Designing an antibody Fv against GJ21863 from Tepidicaulis

This site on GJ21863 from Tepidicaulis poses a problem of mixed chemistry. Its helices and loops are rich in glutamate and aspartate, but an arginine and several hydrophobic side chains sit among them. A binder has to cover the nonpolar surface while compensating the charged groups that it takes away from water.

The target sequence, which may be one domain of the protein: MKKKQTAAPAATLLLTLMLAFMVPPASAQNIAKLRCADVDEEKIVPLAIWLDGYRAAHMKSTEADESWMTHVRDKLLMECEETPHALILPVIDEMIRRY

The starting Fv: VH: QVQLQQSDAELVKPGASVKISCKASGYKTSLRSMHWVKQKPEQGLEWIGYIYIYSGNTKYNEKFKGKATLTADKSSSTAYMQLNSLTSEDSAVYFCKMRPPNYWGQGTTLTVSS VL: DIVMTQSQKFMSTSLGNRVSVTCKASQNVLGLVAWFQQKPGQSPKTLIYSTTNRFSGVPDRFTGSGSGTDFTLTINNVQSEDLAEYFCQQDFQAPVTFGGGTKLEIK

The two are predicted to dock like this:
Amino acid sequence: MKKKQTAAPAATLLLTLMLAFMVPPASAQNIAKLRCADVDEEKIVPLAIWLDGYRAAHMKSTEADESWMTHVRDKLLMECEETPHALILPVIDEMIRRY
Amino acid sequence: QVQLQQSDAELVKPGASVKISCKASGYKTSLRSMHWVKQKPEQGLEWIGYIYIYSGNTKYNEKFKGKATLTADKSSSTAYMQLNSLTSEDSAVYFCKMRPPNYWGQGTTLTVSS
Amino acid sequence: DIVMTQSQKFMSTSLGNRVSVTCKASQNVLGLVAWFQQKPGQSPKTLIYSTTNRFSGVPDRFTGSGSGTDFTLTINNVQSEDLAEYFCQQDFQAPVTFGGGTKLEIK
């Protein structure tokens, strides 16, 4: 015996998809201009994830490195504690060079 | 190296408020938050929230919204936690801490007794 | 909320043995796991942060390991002063959450 499947309401599905697409994009941020004082502890984990992508692209890799992500977070907290006006990207470029 | 010194133990009556302090020696940056943790005897650790001493920005565990109020004095590098409408359930040891690498404060015992 | 589970509440061992305290996160926490030691009547002390990094002054017989959701604190050559409770913590996202603790007894 085959049971008829009831489809989900199309209006409910379309509304969910339209709300997702109607979210405005975040403001663009130039990471090369980002300073320690612009980033707090709550924002530093998402930034470290993005910076792992930057590392991977620099190395022509598609593999994420979770250990490196945690080292980035820790390094930025330590460096930025001493020098809040420092640019972040030079620290990261040095870390990539030593990968 | 940041050292954390908390205020002395408190004995208070139900319904009162108390303000616990945590002084951070060696604190230099606005990037690090000061966290508060509750521990009841023979129980686990509960995170209350954090404050950035420099900016005053806070975040709370929903469980403690309305119970705890976090403030700071950046000139003295001191964080404060006020606990309102005290009951026996608020009797605990309260710690301040920063995220690693760092030490914990020594703890402040709060006893709420009729 | 991220649940940190320490499945063993109590462990018993003898001096000189190796013990492993385990902690499981309910999701990937990018290795932002710390381990604390707490002796009765004292504040917690940091042993390990970021999964593997030993905090200053911690003996090298304490080691951390793990990835993804599974984390381990290993105590080699257990000493009498290691009688304590051990907690894991994630600080990947708020609310910060702790494991329920593992009490180590030495016989």

Nothing was measured at the bench, so all the structures and binding effects here are computed predictions. Numbering is sequential along each chain, not by an antibody scheme. Binder residues are marked heavy or light, and each variant was made from the best design so far.

1. Introduced into the binder, heavy Y52I left predicted affinity about the same. This CDR-H2 tyrosine had rested against target D40 and E41 and hydrogen-bonded to the E41 backbone. Isoleucine kept only the D40 contact, suggesting that the ring and its hydrogen bond were dispensable. The starting design was retained.

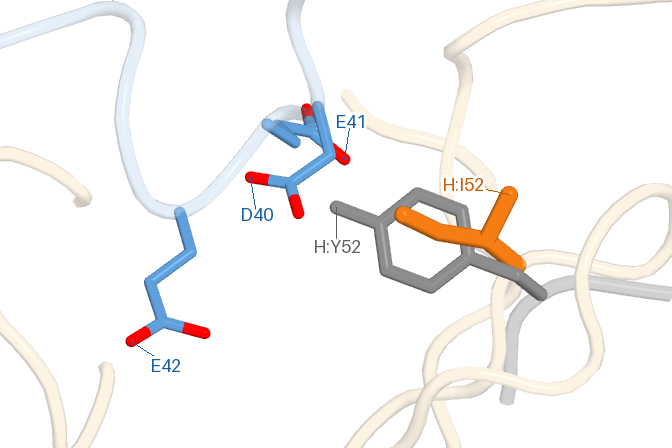
Heavy Y52I beside target D40, E41 and E42, with the old side chain gray, the new one orange and target residues blue. Dashes in these pictures mark polar contacts in a single prediction; some don't hold up in repeat predictions, and the text doesn't count them.

2. With heavy K28Q present, the binder's modelled hold on the target was essentially unchanged. The CDR-H1 lysine had only grazed target E81 and E82, so its charge probably contributed little. Glutamine lay against target P84 instead, and heavy Y52 lost its hydrogen bond to the target E41 backbone. The mutation was not kept.

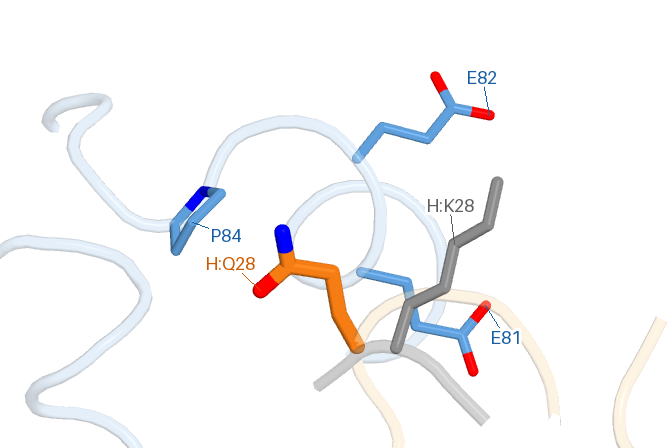
Heavy K28Q with target E81, E82 and P84.

3. As a variant of the best design so far, heavy R99Y was a weaker predicted binder. The CDR-H3 arginine had contacted target E41 while sitting near the like charge of target R73. The tyrosine variant could not be placed reliably, but attraction to E41 may have mattered more than any repulsion from R73. Arginine stayed.

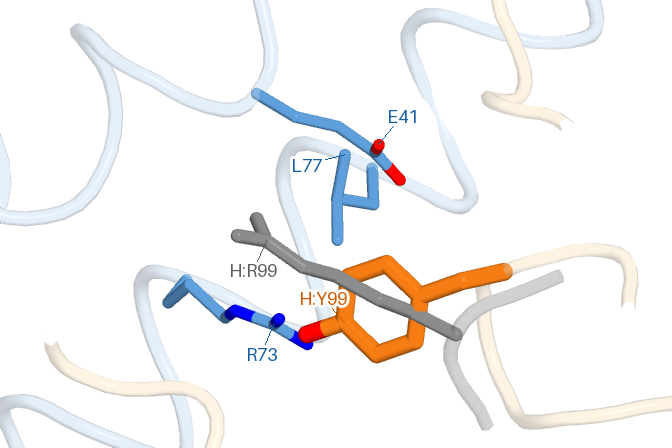
Heavy R99Y laid onto the earlier design's pose, with target E41, R73 and L77.

4. Relative to the best design so far, heavy T29G made the predicted interaction stronger. Threonine at this CDR-H1 position had made no consistent target contact, and glycine only brushed target E81 and E82. The contacts did not explain the gain, although glycine may have allowed a more suitable loop conformation. The mutation was carried forward.

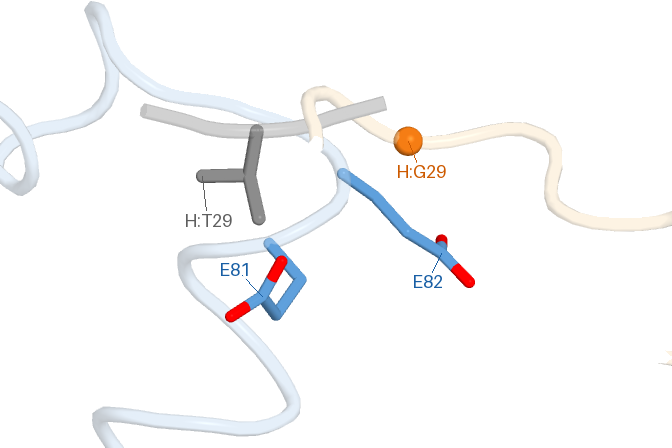
Heavy T29G near target E81 and E82, with the old binder laid onto the new pose.

5. In silico, the heavy H35D variant's affinity fell far below that of the best design so far. The CDR-H1 histidine had hydrogen-bonded to target E41. No dependable pose emerged with aspartate, which would probably have replaced that bond with repulsion between carboxylates. Histidine was retained.

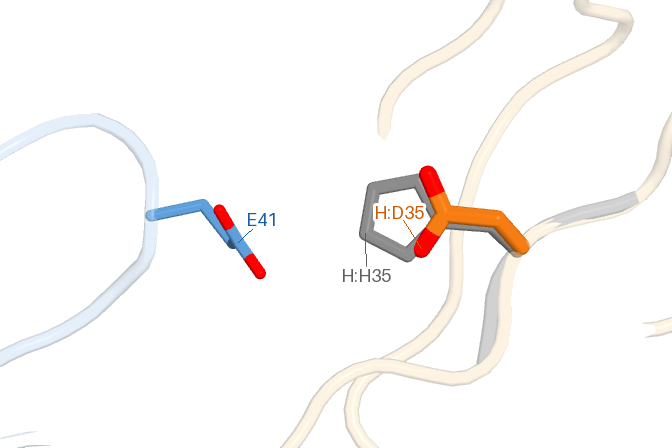
Heavy H35D laid onto the earlier design's pose, with target E41.

6. Introduced into the binder, heavy P101R improved predicted affinity. The CDR-H3 proline had lacked a stable target contact, whereas arginine lay against target M78 and E81 and formed a salt bridge with E81. Its long aliphatic stem and charged tip plausibly suited this pairing of methionine and glutamate. Elsewhere, heavy L31 gained a backbone-to-backbone hydrogen bond with target E81 and a contact with target P84, while heavy P100 reached target M78. The benefit may therefore have been spread over both loops. The mutation joined heavy T29G in the best design so far.

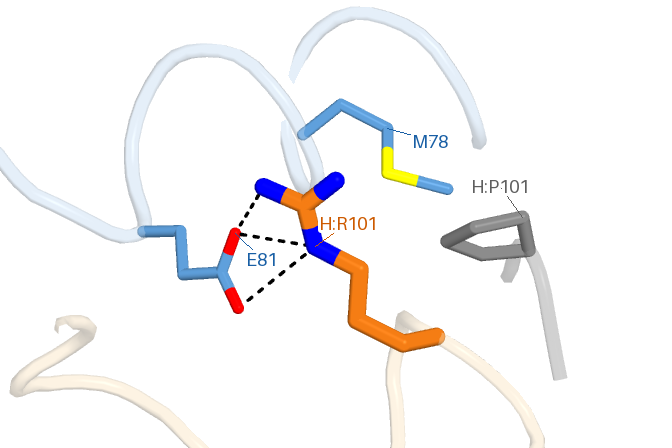
Heavy P101R with target M78 and E81.

7. With heavy S30F present, the binder's hold was predicted to loosen. Phenylalanine kept this CDR-H1 position's backbone hydrogen bond with target E81 and added packing against target C36, A37, T83 and P84. However, neighbouring heavy L31 lost its contacts with target A37 and P84 and its own backbone bond to E81. The ring apparently competed for surface that the leucine already used well, and serine stayed.

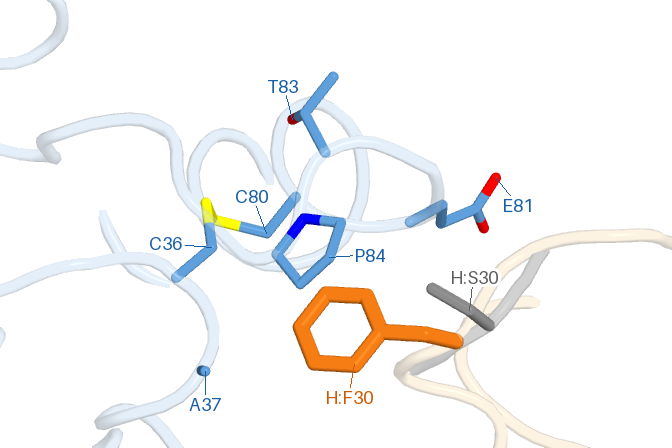
Heavy S30F with target C36, A37, C80, E81, T83 and P84.

8. As a variant of the best design so far, light L32D was a far weaker predicted binder. The CDR-L1 leucine had nestled against target V45, T70 and R73, and the aspartate variant had no trustworthy pose. Although R73 offered a possible charge partner, losing nonpolar packing and burying a carboxylate probably cost more than that could repay. The mutation was dropped.

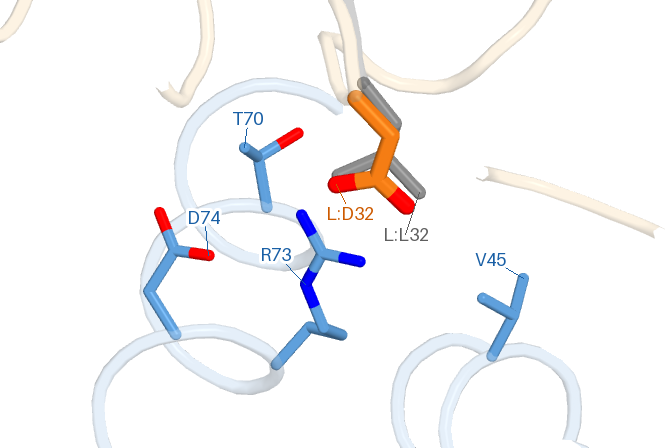
Light L32D laid onto the earlier design's pose, with target V45, T70, R73 and D74.

9. Relative to the best design so far, light F92Y made the computed interaction much weaker. The CDR-L3 phenylalanine had packed against target V45. Tyrosine adds only a hydroxyl, which may have lacked room or a polar partner, but without a reliable pose the cause remained uncertain. Phenylalanine was kept.

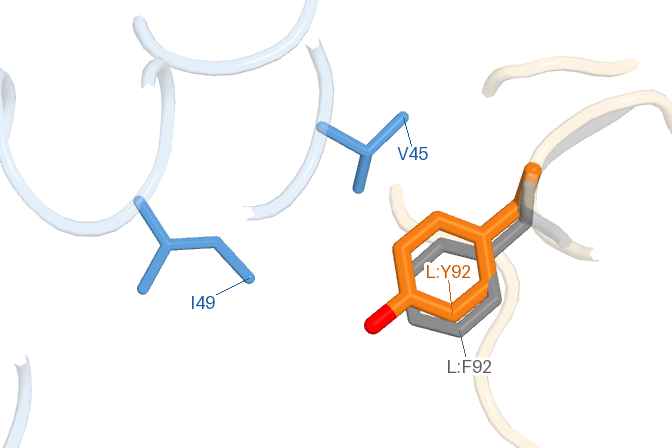
Light F92Y laid onto the earlier design's pose, with target V45 and I49.

10. In silico, the light F92I variant's affinity declined sharply from that of the best design so far. Isoleucine preserved the nonpolar character facing target V45, yet this variant could not be placed with confidence either. Together with the tyrosine result, this suggested a need for both the shape of the phenyl ring and its nonpolar edge. Phenylalanine again stayed.

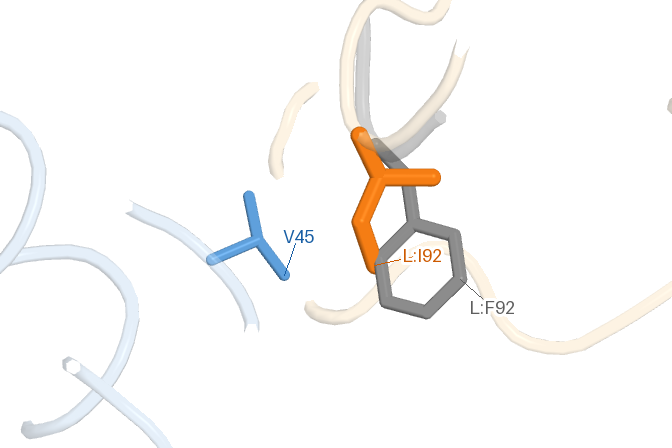
Light F92I laid onto the earlier design's pose, with target V45.

11. Introduced into the binder, light Y49S compromised predicted affinity. This framework tyrosine had leaned on target D74, whereas serine made no lasting target contact. Light L32 also lost its packing against target V45, so the ring may have supported the nearby interface as well as touching the target itself. The mutation was discarded.

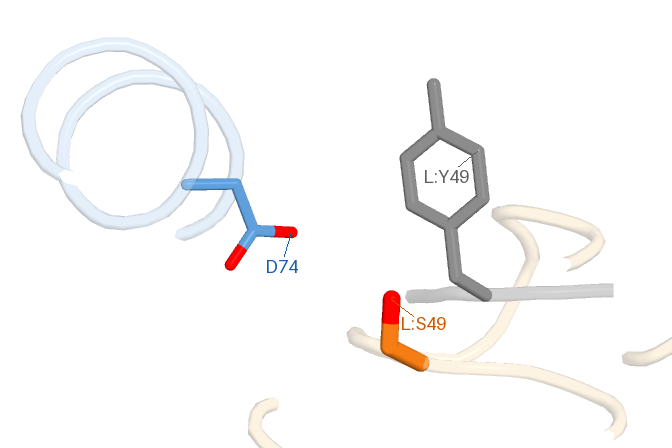
Light Y49S with target D74.

12. With heavy P100R present, the binder's modelled hold loosened greatly. The CDR-H3 proline had sat against target L77, M78 and E81, and the arginine variant gave no convincing pose. A compact, rigid residue probably suited this partly hydrophobic spot. Unlike the proline replaced at heavy 101, this one had packing to lose, and it was retained.

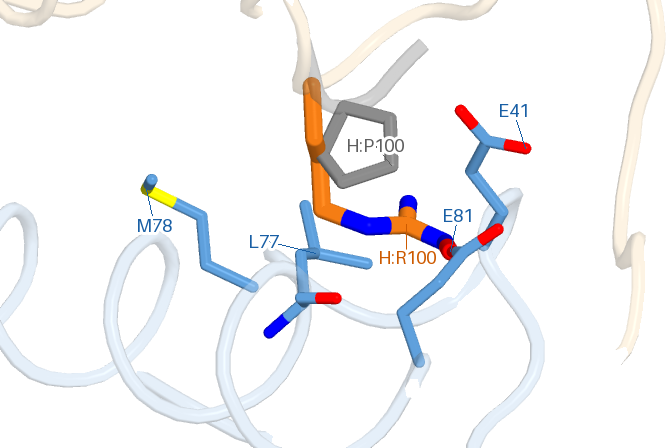
Heavy P100R laid onto the earlier design's pose, with target E41, L77, M78 and E81.

13. As a variant of the best design so far, light D91E was predicted to bind about equally well. Both aspartate and glutamate at this CDR-L3 position formed a salt bridge with target R73, so the pairing seemed to tolerate an extra methylene. Aspartate stayed.

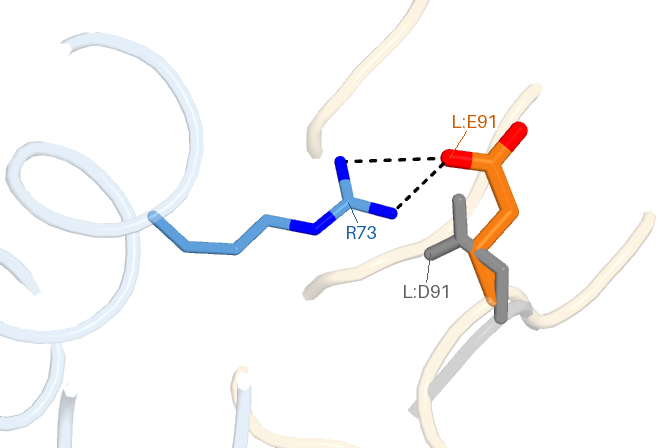
Light D91E with target R73.

14. Relative to the best design so far, heavy Y52R made the predicted interaction far weaker. Tyrosine had covered target D40 and E41 and bonded to the E41 backbone, but arginine yielded no reliable pose despite its complementary charge. Since isoleucine had been tolerated in the starting design, the position probably favored uncharged packing over a long, strongly solvated side chain. Tyrosine was kept.

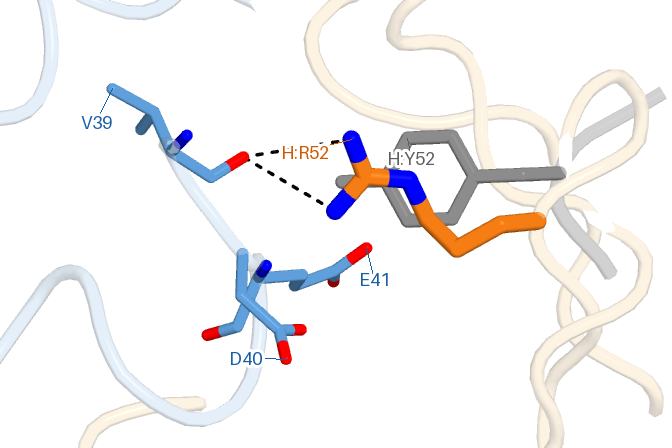
Heavy Y52R laid onto the earlier design's pose, with target V39, D40 and E41.

15. In silico, the light L32F variant's affinity improved over the best design so far. Phenylalanine kept leucine's contacts with target V45, T70 and R73 and also reached target M69. Heavy L31 gained packing against target E81, as did light S50 against target T70. In exchange, light N28 lost its hydrogen bond to target E66, and light L30 lost contact with M69. The larger nonpolar side chain probably filled this patch better, consistent with the poor result for aspartate. The mutation was carried forward.

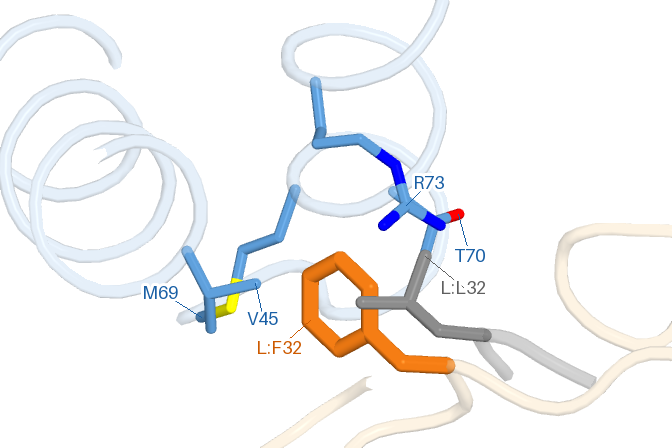
Light L32F with target V45, M69, T70 and R73.

The overall best design was heavy T29G + heavy P101R + light L32F. It was predicted to bind far better than the start, with moderate confidence in its modelled interface.

Its sequence: VH: QVQLQQSDAELVKPGASVKISCKASGYKGSLRSMHWVKQKPEQGLEWIGYIYIYSGNTKYNEKFKGKATLTADKSSSTAYMQLNSLTSEDSAVYFCKMRPRNYWGQGTTLTVSS VL: DIVMTQSQKFMSTSLGNRVSVTCKASQNVLGFVAWFQQKPGQSPKTLIYSTTNRFSGVPDRFTGSGSGTDFTLTINNVQSEDLAEYFCQQDFQAPVTFGGGTKLEIK

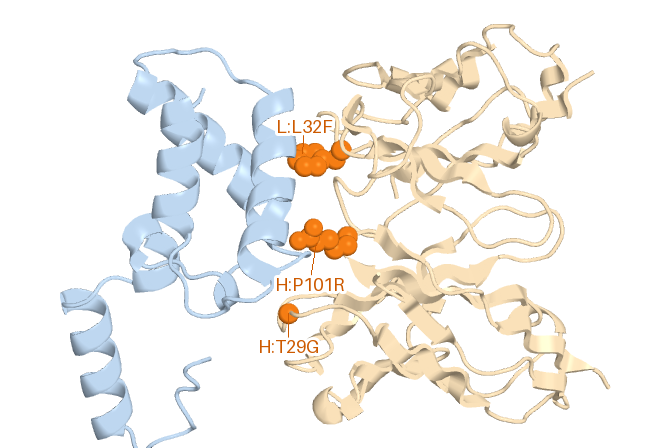
The whole final complex, with the target pale blue, the binder pale orange and the side chains that differ from the start as orange spheres.

On the heavy chain, the predictions favored well-placed partners for the target's acids. Heavy S33, H35 and R99 supplied hydrogen bonds or positive charge to target E41, and heavy K59 paired with target E42. Target E81 engaged heavy R32 and R101 and the backbones of heavy S30 and L31. Around these polar contacts, the preferred residues were glycine at heavy 29, a small residue at heavy 30 that left room for heavy L31, proline at heavy 100 and an uncharged packing residue at heavy 52.

On the light chain, the predictions favored phenylalanines at light 32 and 92 around target V45, tyrosine at light 49 against target D74, and either acid at light 91 opposite target R73. They disfavored aspartate at heavy 35 or light 32, tyrosine at heavy 99, and even conservative replacements for light F92. Despite the acidic surface, they also disfavored arginine at heavy 52 and 100: a new arginine improved predicted binding only where it added contacts without replacing a residue already packed against the target.